Fitting an antibody to a Rrf2 family regulator

How does an antibody grip a surface where exposed loop backbone and acidic side chains lie beside small hydrophobic patches? The polar groups need partners to replace the water they lose, while the patches need side chains of matching shape. That was the problem posed by our target, a BadM/Rrf2 family transcriptional regulator from Bacteroidota.

Here is the target: MLSQKSKYALKALGYLAKFHGNGPVLMSTIAREKKIPLAFLENIFHELKKKGFLLSHRGRFGGYILAQDPDKISVASIIRIVNGPLAMLPCVSLNFYTTCNDCCEATCGLRGIFQETRDALLKVLENKYLSDIIDKDLK

And here is the starting Fv: VH: EVQLVESGAEVKKPGSSVKVSCKASGYTFSDYAMHWVRQAPGQGLEWMGGILLLLDTAYYAQKFQGRVTITADESTSTAYMELSSLRSEDTAVYYCARNSESLPLGIGVWGQGTTVTVSS VL: QSALTQPASVSGSLGQSVTISCTGTSSDIGGYNYFSWYQQHPGKAPNLMIYETTRLSGVSNRFSGSKSGNTASLTISGLQAEDEADYYCSSSGYRGRTVFGGGTKLTVL

In silico complex, binder last:
């Protein structure tokens, strides 16, 4: 399940993508228009800027733009940065054992399966871009 | 105080090109996008394209794709629009225009317009 | 993206009210893109008047914008001679793409 952070990040980036080409957008404007808590958005944008997905002019008090056209920014790349683990059975298997020999073999096998499942989901999302989540009328 | 000052009027022959300049002052040039809008005599407004200055990336209306080139020089705070293969129907006033400060999808600051006349 | 349809002309007497319509798609007006109203006097550059339904600073409260469905409306009350001008709606969105309506000439009688 996608985290709340991932949902907010995609909503905010969808807004930036929708109006890409119209100059930088203030974070306060995005927070108001997309109904995202400003402090939460500040944390999200700090991470995205560090990873090179956003540019800001005149620091965090100025506006933000996507560092690339939305048709070049995959959804998977955003999820890798802002989402917690895509856990299907995460904490139960990991929380039970750290170093048990018999349980480690079973745990490694189960981890392998869920890692493959996570990777398959992200691989599908690598072919989806921010331009795909903007609006069907923008083609 | 915010100003967009365009280059002077031009008279051109069919088949040639024109390059209109737009000098910006009174604000940080890269904080905004720059649009180009034209208006033929007695006609309406027509968006030609624009440039997102932070990325140095231009976008064009489909009608003008292949004939228009929009560029900018941040060191002189000047945007440029070049229209090639001119025809008589390209006779128009050409405006550069910047988006509004707090209303990024509103075009709030306009140049005075540059008249380009295409005649034999 | 799609053309915005405005009447070619409207008229009204001094002191009366007129309404100029602009019809587009649900993307243009109905909630996806942002629409605006511009006033243009002869020989002058356009002037942004209304952004969505909000008047810009310095615009007389005689001007008001509204929308319903895929139609935006500009209403000018208490008509004055200086209101005689061309009026354009526009829709703006992705990659800075902007579409203008054909314009409406307002004549003050």
């Amino acid at each position: 399940m996608l985290s709340q952070k991932s949902k907010y990040a995609l909503k905010a980036l969808g807004y930036l993508a929708k109006f890409h080409g119209n100059g930088p957008v203030l974070m306060s404007t995005i927070a108001r228009e997309k109904k995202i808590p400003l402090a939460f958005l500040e944390n999200i944008f700090h991470e995205l800027k560090k990873k090179g997905f956003l540019l800001s002019h005149r620091g965090r008090f100025g506006g933000y733009i996507l560092a690339q056209d939305p048709d070049k920014i995959s959804v998977a790349s955003i999820i890798r940065i802002v989402n917690g683990p895509l856990a299907m059975l995460p904490c139960v298997s990991l929380n039970f054992y750290t170093t048990c020999n018999d349980c480690c073999e079973a745990t490694c096998g189960l981890r392998g399966i869920f890692q493959e499942t996570r990777d398959a989901l992200l691989k599908v999302l690598e072919n989806k871009y921010l331009s795909d989540i903007i609006d069907k009328d923008l083609k | 105080e915010v100003q967009l000052v365009e280059s002077g009027a031009e008279v051109k022959k069919p088949g040639s090109s024109v390059k209109v300049s737009c000098k910006a002052s009174g604000y940080t040039f890269s904080d905004y996008a720059m649009h180009w809008v034209r208006q033929a005599p007695g006609q309406g407004l027509e968006w030609m394209g624009g440039i997102l200055l932070l990325l140095d990336t231009a976008y064009y209306a489909q009608k003008f794709q292949g004939r228009v080139t929009i560029t900018a020089d941040e060191s002189t705070s000047t945007a440029y629009m070049e229209l090639s293969s001119l025809r008589s129907e390209d006779t128009a006033v050409y405006y550069c225009a910047r988006n509004s400060e707090s209303l990024p999808l509103g075009i709030g600051v306009w140049g005075q317009g540059t008249t380009v006349t295409v005649s034999s | 993206q799609s053309a915005l349809t405005q009447p070619a002309s409207v008229s009204g007497s001094l002191g009366q009210s007129v309404t100029i319509s602009c019809t587009g798609t649900s993307s243009d007006i109905g909630g996806y893109n942002y629409f605006s109203w511009y006033q243009q006097h002869p020989g002058k550059a356009p002037n942004l008047m209304i952004y969505e339904t909000t008047r810009l600073s310095g615009v007389s409260n005689r001007f008001s914008g509204s929308k319903s469905g895929n139609t935006a409306s500009l209403t000018i009350s208490g008509l004055q001679a200086e209101d005689e001008a061309d009026y354009y709606c526009s829709s703006s969105g992705y990659r800075g793409r902007t579409v203008f309506g054909g314009g409406t000439k307002l004549t003050v009688l």

Every structure and outcome you will meet was a computed prediction, untested by experiment. H: and L: mark the antibody's heavy and light chains, target residues carry no prefix, and numbering is sequential along each chain. Each step began from the best design so far, the template, which changed only when a variant beat it.

Step 1. We begin in CDR-H3 with H:L103W, at a leucine that had no steady contact with the target. The computed binding call was a gain, and the variant became the template. The tryptophan settled against Tyr15, while a few contacts elsewhere came and went. Its large indole probably bridged a gap that leucine could not.

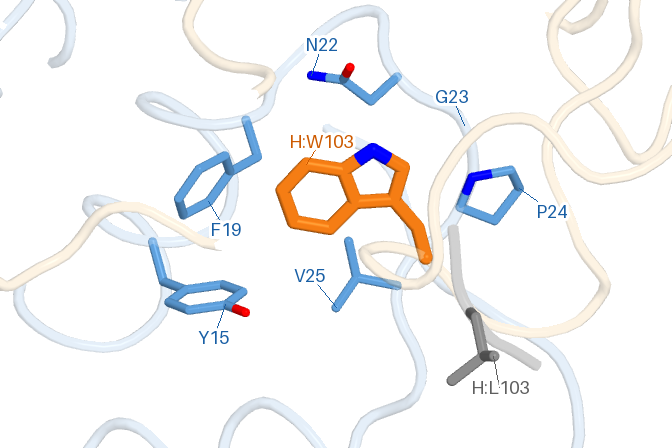
H:L103W near Tyr15, Phe19 and Pro24, with the old side chain gray, the new one orange and target residues blue. Here and below, any dashes link polar atoms that lie close in one sampled model; the text goes by what most predictions agree on, which may be fewer bonds.

Step 2. Next came H:W103F, L:I29R and L:S92T. The tryptophan had rested on Tyr15, L:Ile29 had grazed Leu138, and L:Ser92 had brushed Phe19, Asn22 and Leu138. Predicted binding was worse than the template's. The pose shifted, and although the arginine reached Asp135, phenylalanine found no steady partner and L:Tyr34 lost its hydrogen bond to Glu33. The smaller ring may have fallen short, but its effect was not isolated.

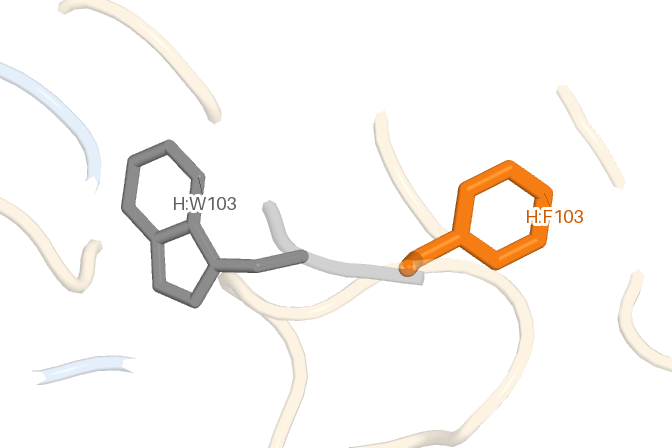
H:W103F, with no target residue close enough to draw.

Step 3. In CDR-L3, L:Y94S replaced a tyrosine that lay against Pro70, Ile134 and Lys136 and shared a backbone hydrogen bond with Lys18. The modelled interaction suffered badly. No reliable pose emerged. Serine offers the same backbone groups, so the missing ring was the likely cause.

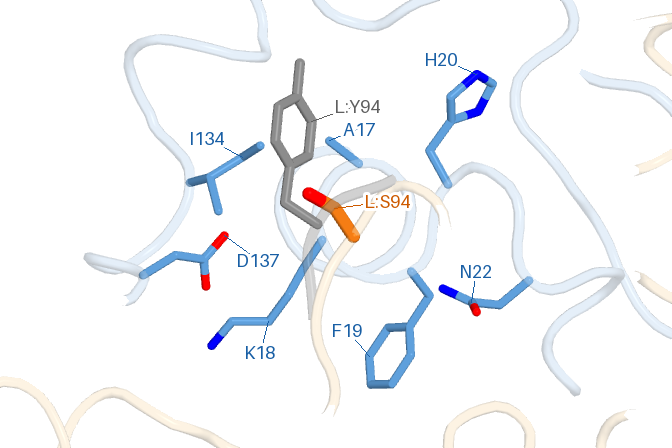
L:Y94S beside Lys18, His20 and Ile134.

Step 4. Now take H:L54I, H:W103I and L:G96L together. H:Leu54, in CDR-H2, had touched the target's Leu55, His57 and Ile65, H:Trp103 had touched Tyr15, and L:Gly96 had bonded backbone to backbone with His20. When binding was computed, the combination hurt it severely. The antibody sat differently, with H:Ile54 on Phe53 and Ile81, H:Ile103 unengaged, and L:Leu96 skimming Gln68. Bulk in place of glycine may have disrupted the backbone pairing, though we cannot separate the three effects.

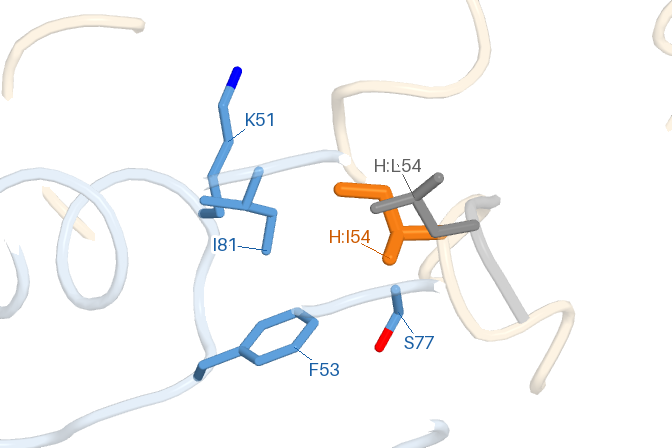
H:L54I near Phe53 and Ile81.

Step 5. H:N99P, H:W103L and L:G96T changed residues that had contacted Asn22, Tyr15 and His20, respectively. Predicted affinity went down. In a shifted pose, proline still met Asn22, threonine hydrogen-bonded to Asn22 instead of His20, and leucine only grazed Thr29 and Arg32. CDR-H1 gained contacts while CDR-H2 slipped off Leu55 and Ile65, apparently a poor exchange.

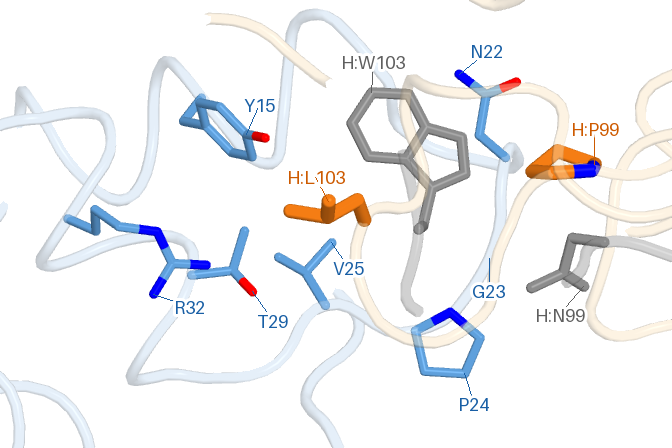
H:W103L and H:N99P with Tyr15, Asn22, Thr29 and Arg32.

Step 6. Turn to L:Y32Q, L:G93I and L:R95T. The tyrosine had leaned on Lys18, and the glycine's backbone had bonded to Asn22. The arginine had paired its backbone with His20's and formed salt bridges to Asp69 and Asp71. The predicted binding call was a large loss. With the pose uncertain, we can only suspect lost charge pairing or crowding at the former glycine.

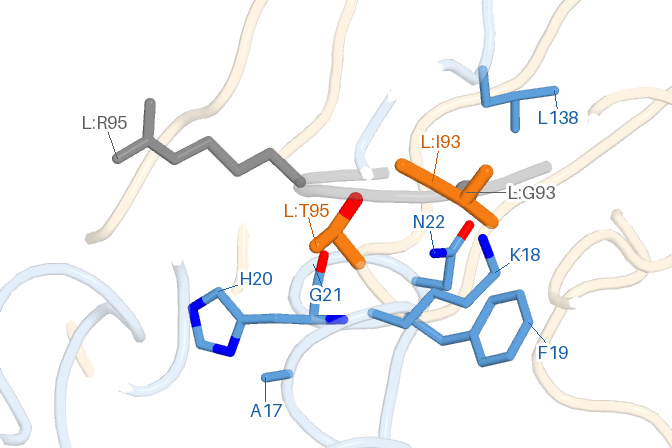
L:R95T and L:G93I overlaid on the template's pose, near His20 and Asn22.

Step 7. In CDR-H2, H:Y59N replaced a tyrosine that hydrogen-bonded to His20 and Asp69 and covered His20 and Gly21. Expected binding was far worse than the template's. The antibody could not be placed confidently. Asparagine can form hydrogen bonds, but was probably too short to make these.

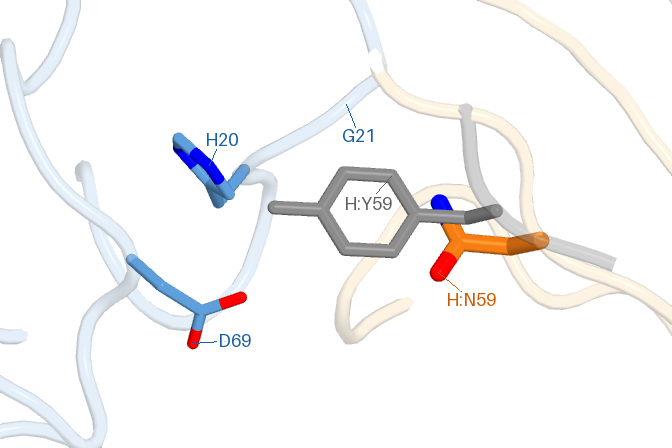
H:Y59N beside His20, Gly21 and Asp69.

Step 8. What about H:Y59F, at that same tyrosine facing His20, Gly21 and Asp69? The predicted interaction suffered greatly. Again there was no dependable pose. Phenylalanine kept the ring and lacked only the hydroxyl, which suggests that this site needed both tyrosine's reach and its polar tip.

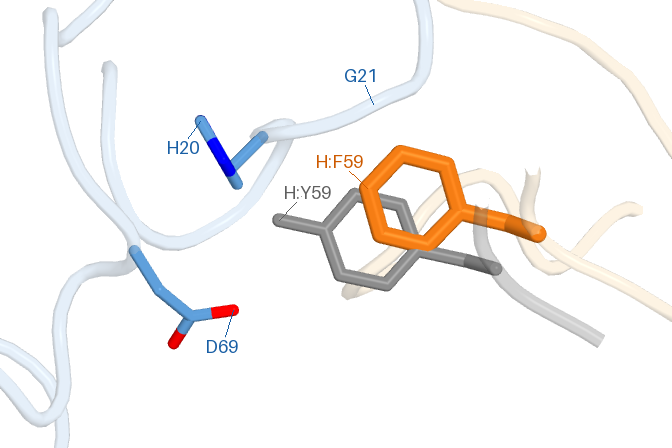
H:Y59F beside His20, Gly21 and Asp69.

Step 9. L:R95S changed only the arginine that had engaged His20's backbone, Asp69 and Asp71. Evaluated computationally, the substitution hurt binding sharply. No trustworthy pose remained. Serine has neither arginine's length nor its charge, so losing the salt bridges was the likeliest explanation.

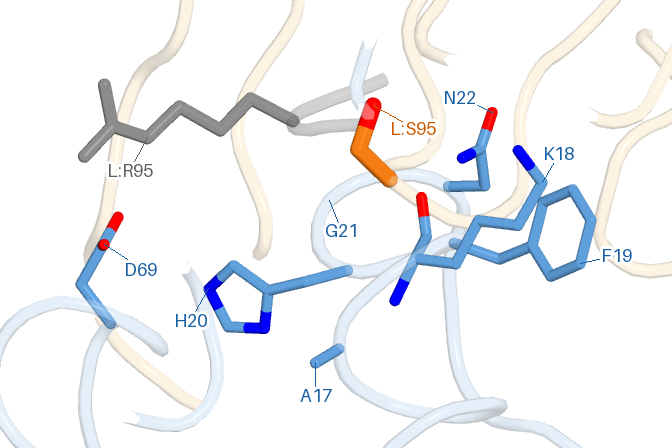
L:R95S overlaid on the template's pose, near His20 and Asp69.

Step 10. L:R95Y replaced that salt-bridging arginine, and L:R97L replaced another that had only brushed Leu138. Predicted affinity fell steeply. The pose was unresolved. Tyrosine's bulk presumably could not stand in for positive charge beside the aspartates, although the second substitution may have contributed.

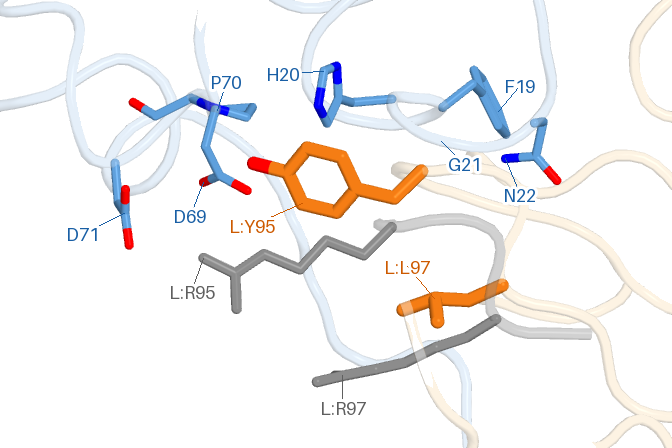
L:R95Y and L:R97L overlaid on the template's pose, near His20, Asp69 and Asp71.

Step 11. Consider H:L54F, H:Y59T and L:D28G. The leucine had met Leu55, His57 and Ile65, the tyrosine had bonded to His20 and Asp69, and the CDR-L1 aspartate had touched Asp137. The computed call was a major loss of binding. No convincing pose appeared. Given steps 7 and 8, removing the tyrosine could explain this, leaving the other substitutions unjudged.

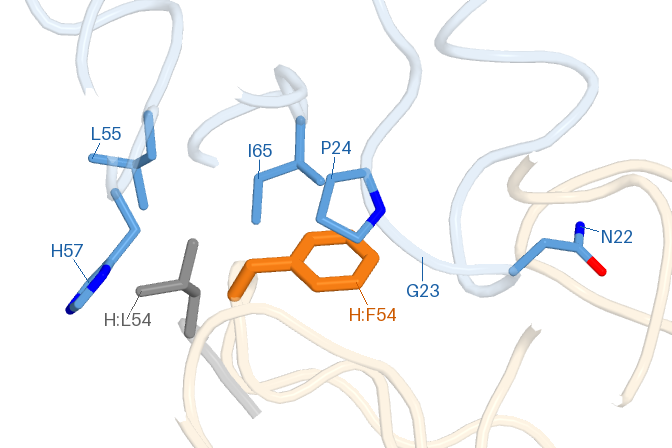
H:L54F overlaid on the template's pose, near Leu55, His57 and Ile65.

Step 12. L:D28H, L:Y34H and L:V99D came together. The aspartate had touched Asp137, and the valine had no steady partner. The tyrosine had nestled among Tyr15, Phe19 and Glu33, hydrogen-bonding to the last. Modelled binding was much worse than the template's. L:His34 bonded to Lys18 instead, the other new residues made no lasting contact, and H:Trp103 lost Tyr15. Disruption of this aromatic cluster was one plausible cause.

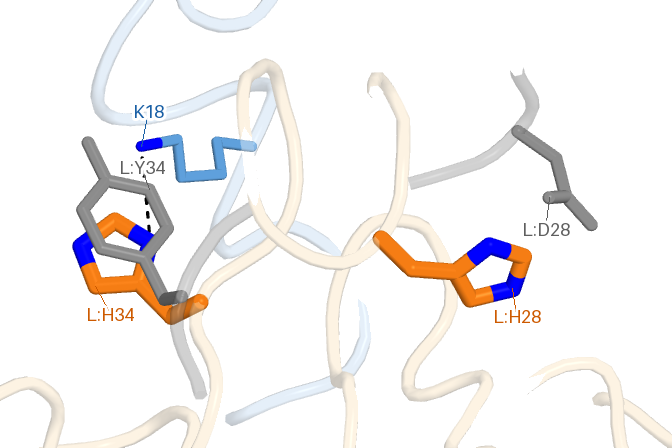
L:Y34H and L:D28H, shown with Lys18.

Step 13. Back in CDR-H2, H:L54I changed the leucine on Leu55, His57 and Ile65, while H:D56G removed an aspartate without steady target contact. The predicted interaction benefited, and both substitutions entered the template. Isoleucine kept Leu55 and Ile65, and H:Trp103 gained a backbone hydrogen bond with Pro24. Glycine may have relaxed the loop, or isoleucine may have fitted better. Either way, the loss in step 4 probably involved isoleucine's companions.

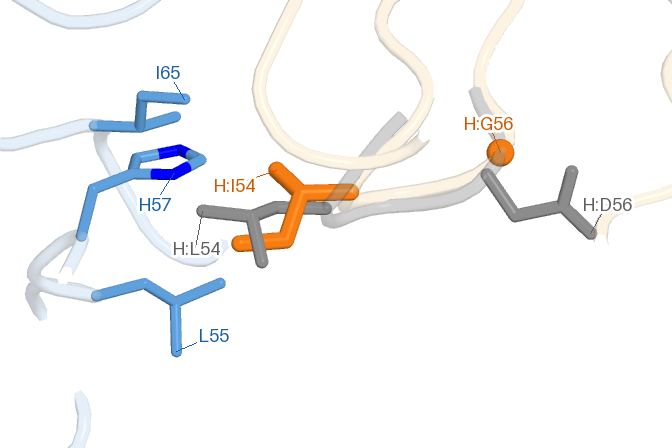
H:L54I and H:D56G beside Leu55, His57 and Ile65.

Step 14. Then came H:N99G, H:S102M and L:G30R. The asparagine had skimmed Asn22, Gly23 and Pro24, the serine had touched Leu26, and the glycine's backbone had bonded to Lys18. In the computed evaluation, the trio helped binding and was kept. Methionine spanned Leu26 and Phe61, H:Gly99 had no steady contact, and L:Arg30 only brushed Asp135 and Asp137. Elsewhere, L:Tyr32 gained Leu138 and H:Leu52 lost Ile65. Methionine's flexible, nonpolar chain plausibly suited its patch, but no substitution earned sole credit.

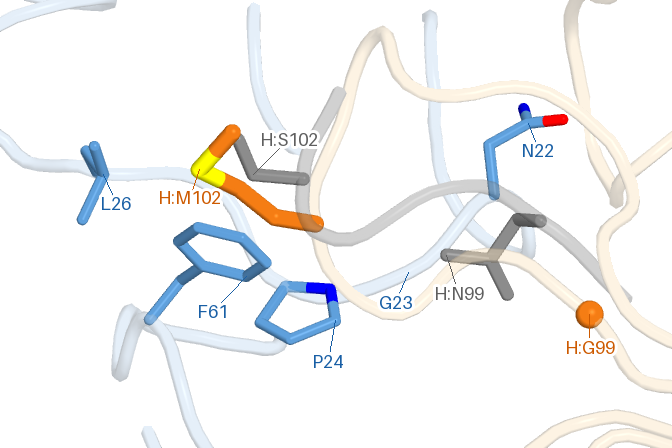
H:S102M and H:N99G with Asn22, Pro24, Leu26 and Phe61.

That last variant was the best overall, predicted to bind far better than the start. It carried H:L54I, H:D56G, H:N99G, H:S102M, H:L103W and L:G30R.

Here is its sequence: VH: EVQLVESGAEVKKPGSSVKVSCKASGYTFSDYAMHWVRQAPGQGLEWMGGILLILGTAYYAQKFQGRVTITADESTSTAYMELSSLRSEDTAVYYCARGSEMWPLGIGVWGQGTTVTVSS VL: QSALTQPASVSGSLGQSVTISCTGTSSDIRGYNYFSWYQQHPGKAPNLMIYETTRLSGVSNRFSGSKSGNTASLTISGLQAEDEADYYCSSSGYRGRTVFGGGTKLTVL

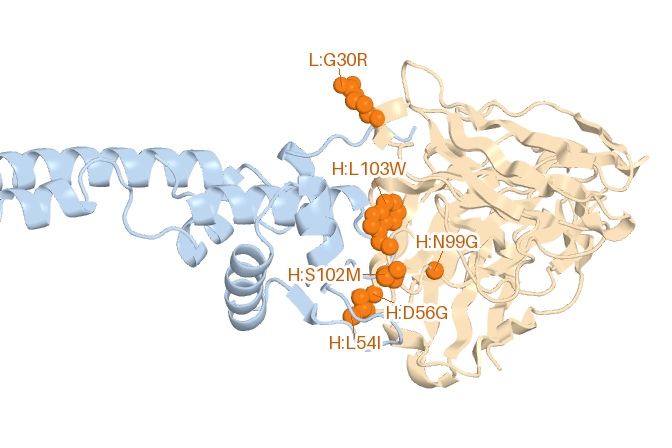
The final complex, with the target pale blue, the antibody pale orange and changed side chains as orange spheres.

So what did this target want? At the polar part of the site, the predictions favored H:Tyr59 hydrogen-bonding to His20 and Asp69, and a long cation, L:Arg95, pairing with Asp69 and Asp71. They favored L:Tyr94's ring against Pro70 and Ile134 and, less certainly, glycines at L:93 and L:96, where the backbone met the target's loop.

Around that core, they favored a large aromatic, H:Trp103, on Tyr15. Combined substitutions also pointed to L:Tyr34 reaching Glu33, an aliphatic residue at H:54 on Leu55, and a flexible hydrophobe at H:102 across Leu26 and Phe61. They argued against shrinking H:Trp103 or L:Tyr94, neutralizing L:Arg95, or taking even the hydroxyl from H:Tyr59.